User: The target is D-aminoacyl-tRNA deacylase from Actinomycetes.

Target sequence: MKAVLSRVTSASVTVDGEVVGAIDCPDTCGLLALVGVEAEDGADNLDTMIRKIAELRILPGEVSVADVAAPVLLISQFTLLAHTARGRRPSYSHAAPAHLAEPVIDALAAGLRNRGITVETGRFGAMMEVSSVNSGPFTVLVDC

Starting minibinder: GDDDADLEPLMILSFADKGEKLSLKISASEKKPYFKIELKDKKGVIGEIEISKEDIEKGNFSDLAKKLEAMQKKHNISENAAAPLLLLQ

Predicted starting complex, target first:
Amino acid sequence: MKAVLSRVTSASVTVDGEVVGAIDCPDTCGLLALVGVEAEDGADNLDTMIRKIAELRILPGEVSVADVAAPVLLISQFTLLAHTARGRRPSYSHAAPAHLAEPVIDALAAGLRNRGITVETGRFGAMMEVSSVNSGPFTVLVDC
Amino acid sequence: GDDDADLEPLMILSFADKGEKLSLKISASEKKPYFKIELKDKKGVIGEIEISKEDIEKGNFSDLAKKLEAMQKKHNISENAAAPLLLLQ
């Protein structure tokens, strides 16, 4: 499971001209999480990603999302990865198909929410316009 | 339609970099062997990258990395602008 985590003061996602998720966090900041689910991802990968998003100390003052109850905007990269999956052999790490990826994204959101974190989401499989105001050069790649 | 009707937008990433609003539009077509990435500012498209679907599928990211680096240098873009494309690796 891969994610790009960006520190933001605000972010939103629009589908067909409608805002479907947004965070506005000028004081604490928050995270924009762009997540790609891989075919080999299981419960251990999911649990690790939940912990990384909640506990990485990349917010101002070297605190985590969990420390200050900062919000997360969680966006699936399924549509981008789906265009790479044709003809791949099973021995390679690949994007998960929709029926496997969507429940994993839902479980990631639920796991964060169970930790008391506010999670906003996009629309899985839609063409999404993601807007953000980044807070400095704090971007982290997570590969788990 | 025309050629634009064959490319479907997959994602648009809009952000502020050094006081300028920029966007990256990623598009693809079932019929074309590449992803198209357009960099836009307030005036329109200022840069364009095509990346091979086959290269990405085979785990060859060298051409993508070179094109992203060239685009970032040419337009003085912070590293954060290219970060979402790392999910292709």

Model: Every structure and binding effect here is computed rather than measured.

User: Should I expect Pro9Tyr, Ile26Trp and Leu87Glu in the binder to boost binding?

Model: No, expect a steep decline. Originally, Pro9 touches target Met127, Ile26 touches target Leu80, and Leu87 nestles among target Ala3, Val4, Leu34 and Gln77. The mutant cannot be placed reliably. Burying a charge in that largely hydrophobic patch may hurt, as may either bulky ring.

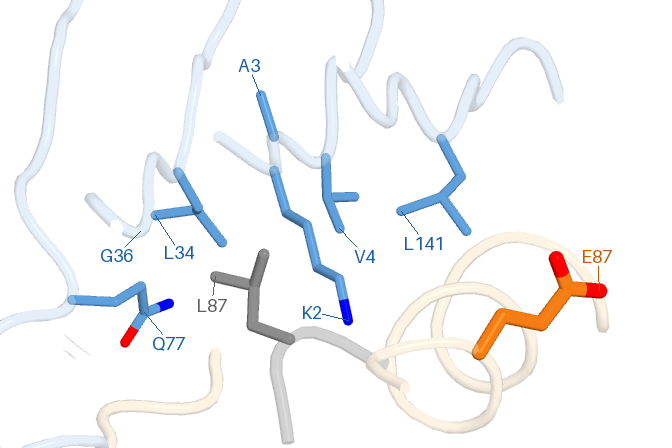
Leu87Glu overlaid on the earlier pose near target Ala3, Val4, Leu34 and Gln77, with the old side chain gray, the new orange and target residues blue. In every panel, a dashed line is a polar contact in that particular model; the text goes by what most predictions agree on, which may be fewer bonds.

User: Categorise Phe15Ser: affinity-enhancing, affinity-reducing, or affinity-neutral.

Model: Affinity-enhancing, as predicted, so it becomes the running best. Both side chains, on the binder's first strand, only graze target Ser132. However, neighbouring Ala16 gains a backbone hydrogen bond to that serine, suggesting better strand pairing.

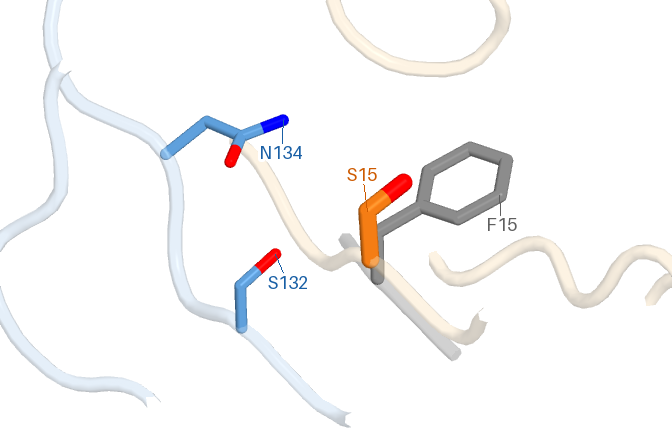
Phe15Ser beside target Ser132 and Asn134.

User: If you tried Leu10Lys, Met11Ile and Ile56Leu, what outcome would you anticipate?

Model: A predicted decline, so they are dropped. Position 10 loses its packing against target Leu80, a hydrophobic partner that probably suits lysine poorly. Position 11 still meets target Gln77 and Leu56 merely brushes target His83, while the binder shifts.

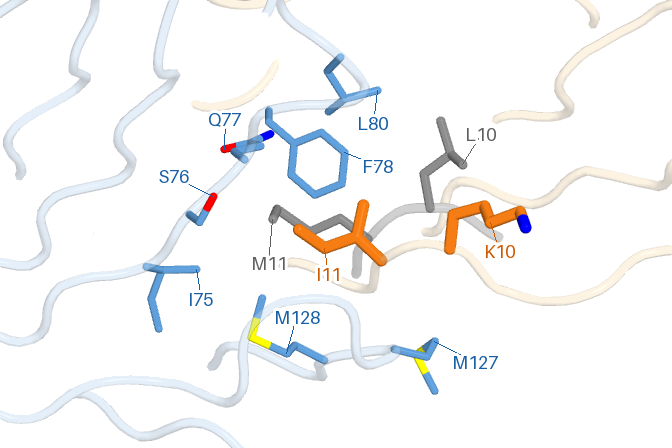
Leu10Lys and Met11Ile near target Gln77, Leu80 and Met127.

User: True or false: the Phe61Lys, Ala83Leu mutant binds less tightly than the running best.

Model: False; it is predicted to bind more tightly, and both mutations stay. The contacts do not explain why: Lys61 approaches the like-charged target Lys2, and position 83, in the third helix, trades packing against target Thr139 for a light touch on Val4.

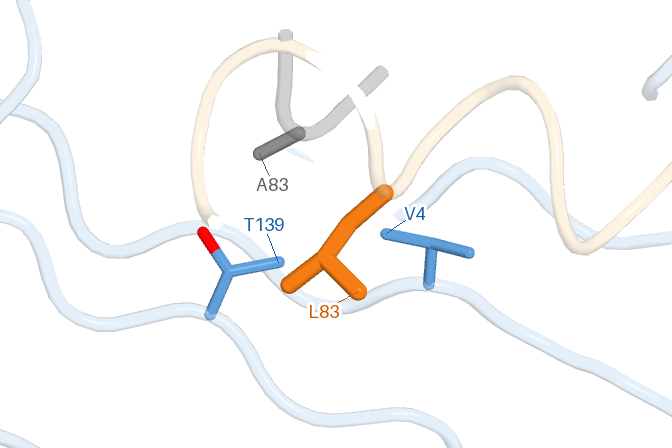
Ala83Leu near target Val4 and Thr139.

User: Should I expect Ala16Glu and Asn80Asp to boost binding?

Model: Yes, a boost is predicted, and both carry forward. Glu16 keeps the backbone hydrogen bonds to target Ser132 and Asn134 and adds packing against Val133. Loop residue 80 now rests against target Thr139 as well as Pro137. Either addition could help.

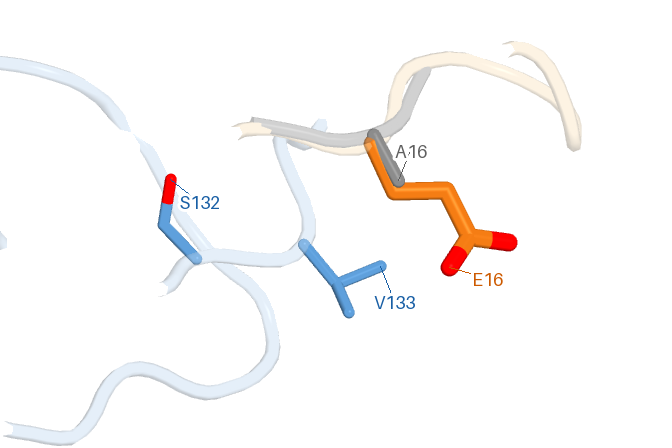
Ala16Glu beside target Ser132 and Val133.

User: How would you categorise Lys61Gln with Leu88Glu?

Model: Strongly affinity-reducing in the predictions, so neither stays. Gln61 removes the like-charge pairing with target Lys2, but Glu88 abandons target Leu80, and binder Leu83 and Pro84 lose contacts too. Charging a hydrophobic contact plausibly loosens the adjoining helix.

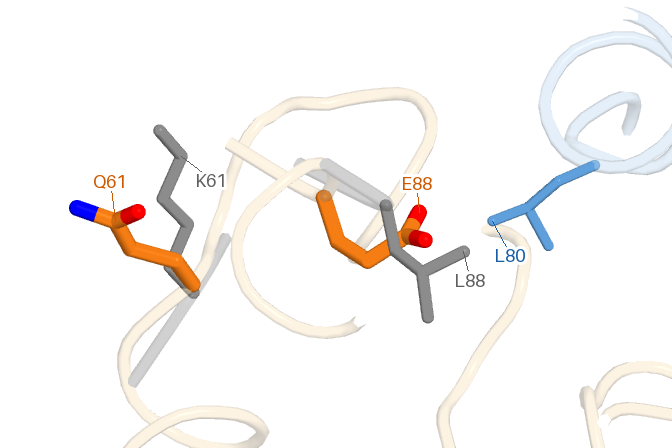
Leu88Glu and Lys61Gln with target Leu80, the old binder overlaid on the new pose.

User: What would you anticipate from Leu10Tyr, Phe35Arg and Leu87His?

Model: A large predicted decline; the running best stands. Position 10 loses target His83, and position 35 loses target Thr84. His87 keeps target Val4 and reaches Leu141, but gives up Lys2, Ala3, Leu34 and Gln77. A polar ring may fit that patch badly, though all three mutations could contribute.

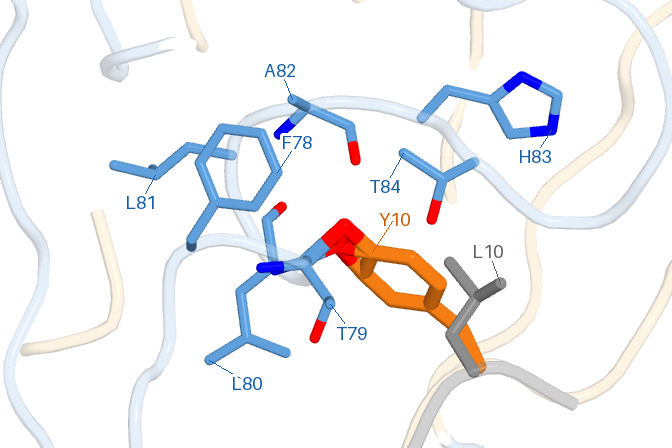
Leu10Tyr near target Thr79, Leu80 and His83.

User: True or false: the Asp2Ala, Phe35Ile, Ala82Leu mutant binds less tightly than the running best.

Model: False; modelled binding tightens, and all three are kept. Ile35, on the third strand, retains target Thr84 but loses His83, while positions 2 and 82 make no lasting contact. The benefit may be indirect, as binder Asp80 gains hydrogen bonds to target Thr139 and binder Pro84 reaches target Val4.

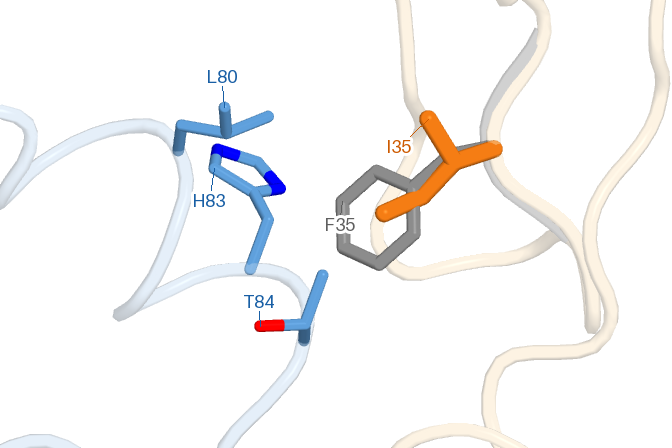
Phe35Ile near target Leu80, His83 and Thr84.

User: Should I expect Ser15Phe, Glu50Lys and Leu68Met to boost binding?

Model: Yes, expect a boost, making this the running best. The restored Phe15 only skims target Ser132 and Asn134, as serine does, and positions 50 and 68 stay off the interface. Binder Leu10 gains target Phe78, yet binder Glu16 loses its backbone bonds, so the contacts offer no clear explanation.

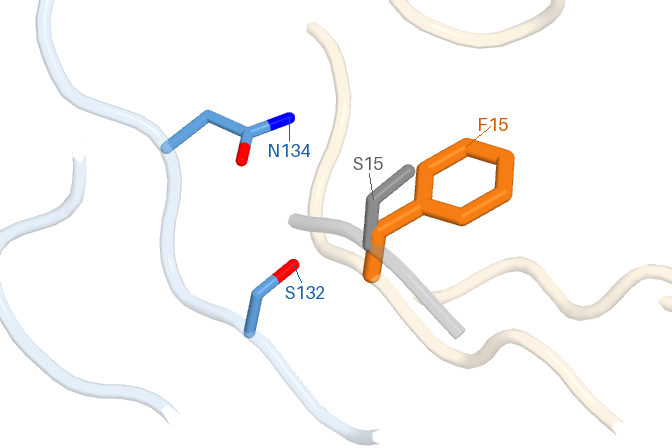
Ser15Phe beside target Ser132 and Asn134.

User: Categorise Phe15Trp with Asp80Gly.

Model: Predicted to be affinity-enhancing; both carry forward. Trp15 remains at the fringe of the interface, and Gly80 gives up packing against target Pro137 and a hydrogen bond to Thr139. However, binder Glu16 recovers its backbone bonds to target Ser132 and Asn134, which may outweigh those losses.

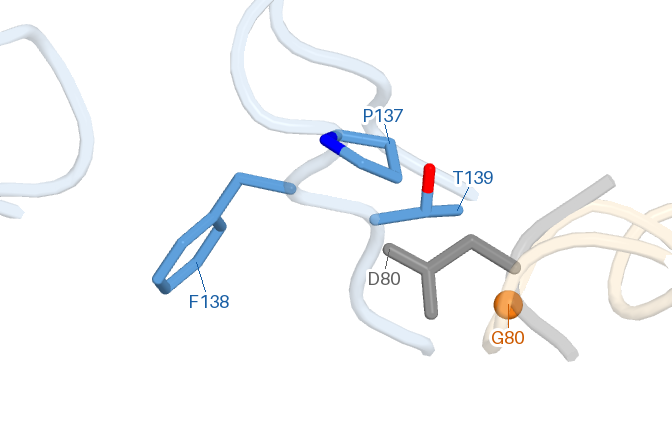
Asp80Gly near target Pro137 and Thr139.

User: If you tried Ser14Asp, Lys61Phe and Leu83Ala, what would you anticipate?

Model: A decline in computed binding, so none stays. Asp14 keeps the strand pairing and adds a hydrogen bond to target Ser131, but puts negative charge beside target Glu129. Ala83 keeps target Val4 while losing Thr139 and Val140. Repulsion and lost packing may outweigh any relief from removing the charge at binder position 61.

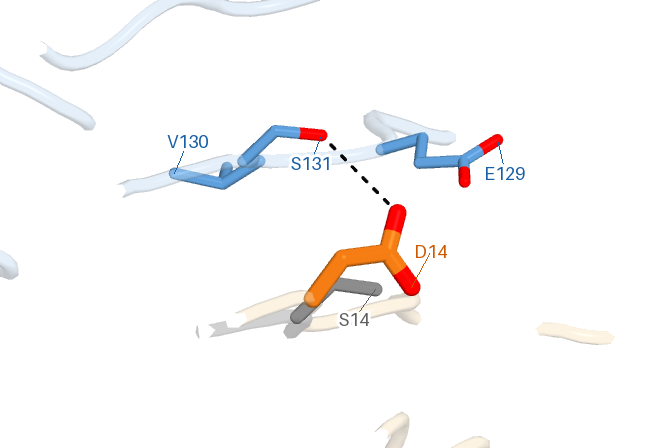
Ser14Asp beside target Glu129, Val130 and Ser131.

User: True or false: the Leu13Arg, Lys18Glu, Lys53Ala mutant binds less tightly than the running best.

Model: True, according to the prediction, and it is set aside. Arg13 forms a hydrogen bond to target Ser132 but loses the hydrophobic Leu34, probably a poor trade. Ala53 forfeits lysine's hydrogen bond to the backbone of target His83, while position 18 stays peripheral.

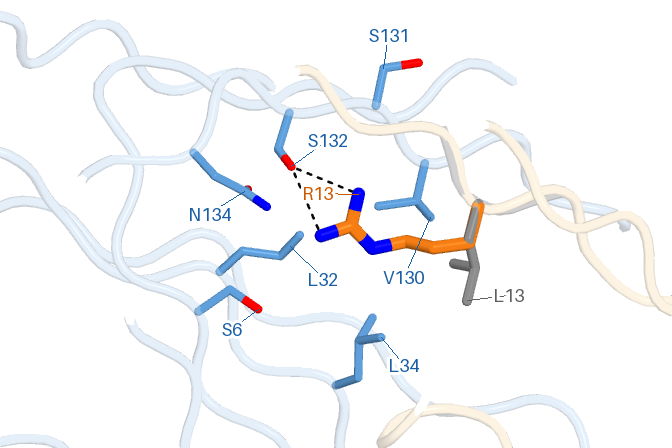
Leu13Arg near target Leu34, Val130 and Ser132.

User: Should I expect Leu87Ala to boost binding?

Model: No, expect a decline, so leucine stays. Alanine still touches target Leu34 and Gln77, and its backbone bonds to the latter, but it no longer reaches target Lys2, Ala3 or Val4. This lone mutation suggests that filling the patch matters.

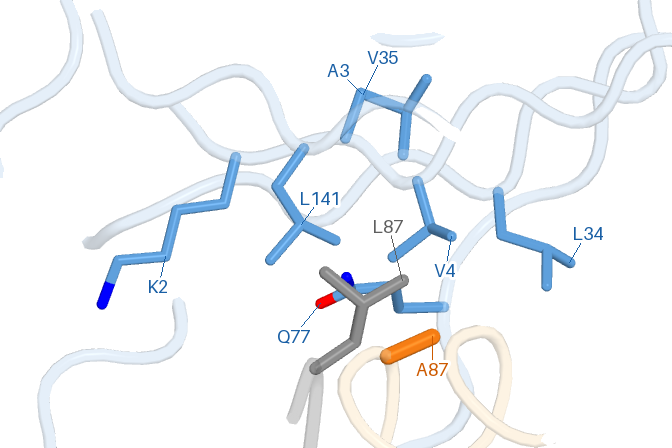
Leu87Ala among target Lys2, Ala3, Val4, Leu34 and Gln77.

User: Categorise Ala28Met, Gly59Arg and Glu79Met together.

Model: Sharply affinity-reducing, as modelled, so all are dropped. Met28 still meets target His83, Arg59 gains a hydrogen bond to target His94, and Met79 loses a faint touch on target Pro137. Meanwhile, binder Lys53, Ile56 and Glu57 lose their holds on target His83, Leu80 and Thr84, suggesting that the first helix is dislodged.

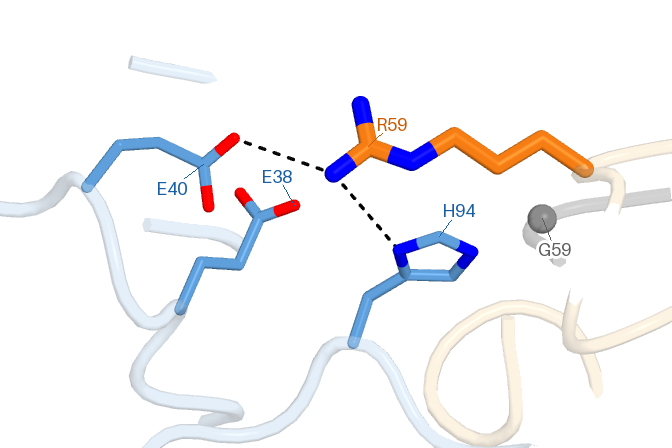
Gly59Arg near target Glu38, Glu40 and His94.

User: What outcome would you anticipate for Leu13Ile with Ala28Val?

Model: Essentially no predicted change, so the running best stands. Ile13 touches target Leu34 and Val130 more lightly than leucine, and Val28 preserves the contact with target His83. These modest hydrophobic swaps seem tolerated.

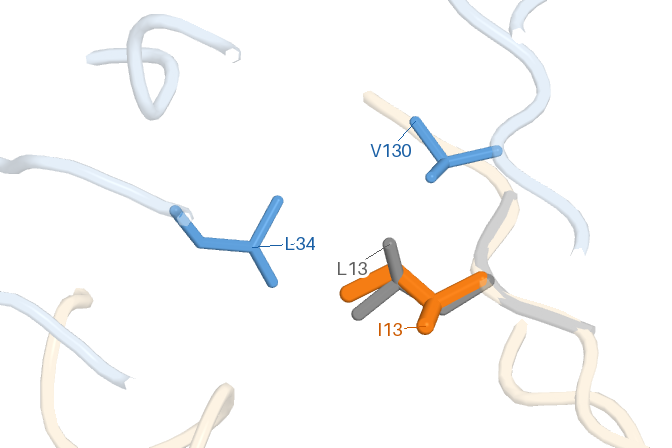
Leu13Ile beside target Leu34 and Val130.

User: True or false: the Ile12Val, Leu13Ile mutant binds less tightly than the running best.

Model: False; predicted binding is roughly equal, and neither is adopted. Ile13 again sits more loosely, while Val12 keeps the backbone bonds to target Met128 and Val130 and the packing against Glu129. Both new residues are beta-branched, which generally suits a strand.

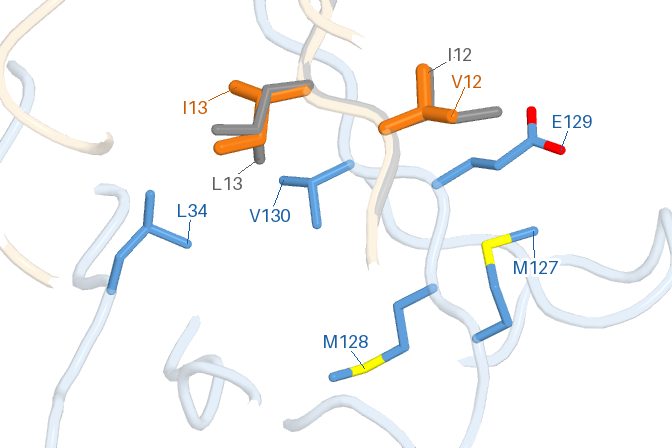
Ile12Val and Leu13Ile near target Leu34, Met128, Glu129 and Val130.

User: Should I expect Ile56Trp to boost binding?

Model: No, expect a decline; isoleucine stays. Ile56 rests against target Leu80, whereas tryptophan finds no stable partner, and binder Glu57 loses its hydrogen bond to target Thr84. The ring is probably too bulky here.

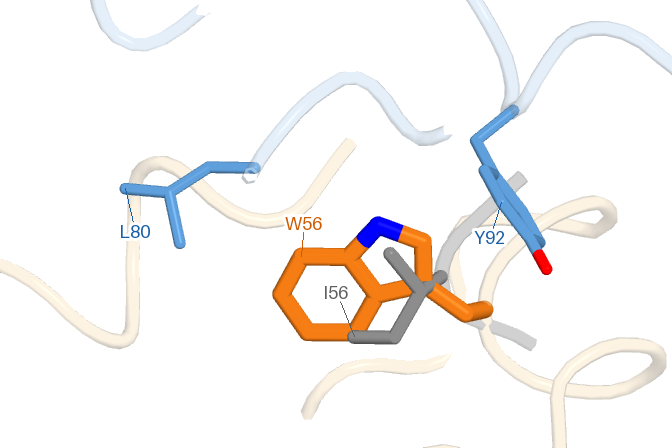
Ile56Trp near target Leu80 and Tyr92.

User: Which design is best overall?

Model: The one reached with Phe15Trp and Asp80Gly, which has a confidently modelled interface and is predicted to bind far better than the start. It also carries Asp2Ala, Ala16Glu, Phe35Ile, Glu50Lys, Phe61Lys, Leu68Met, Ala82Leu and Ala83Leu.

Final sequence: GADDADLEPLMILSWEDKGEKLSLKISASEKKPYIKIELKDKKGVIGEIKISKEDIEKGNKSDLAKKMEAMQKKHNISEGALLPLLLLQ

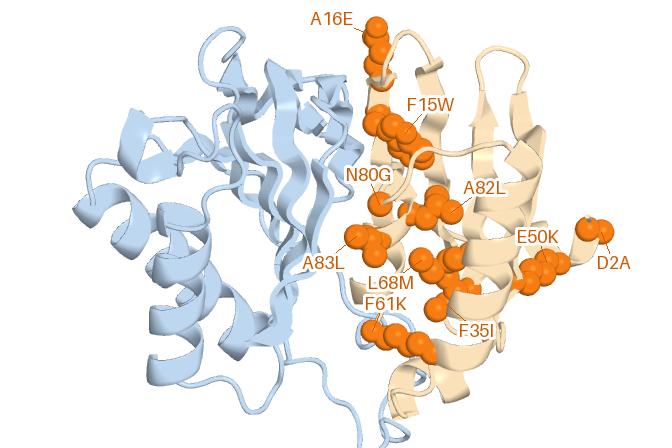
The final complex, with the target pale blue, the binder pale orange and side chains that differ from the start as orange spheres.

User: What does this target want from a binder?

Model: The predictions favor a strand whose positions 12, 14 and 16 pair through the backbone with target Met128, Val130, Ser132 and Asn134. Isoleucine or valine suits position 12, and leucine or isoleucine suits 13.

They also favor hydrophobic packing: binder Leu83, Pro84 and especially Leu87 over the patch around target Val4 and Leu34, and binder Leu10, Ile26, Ile35, Ile56 and Leu88 around target Phe78 and Leu80. Polar binder residues Lys53 and Glu57 add hydrogen bonds to target His83 and Thr84.

Single mutations argue against shrinking Leu87 to alanine or enlarging Ile56 to tryptophan. Charges at binder positions 10, 13, 35, 87 and 88, or an acid at 14 beside target Glu129, also look unfavorable, though that evidence comes only from combined mutations.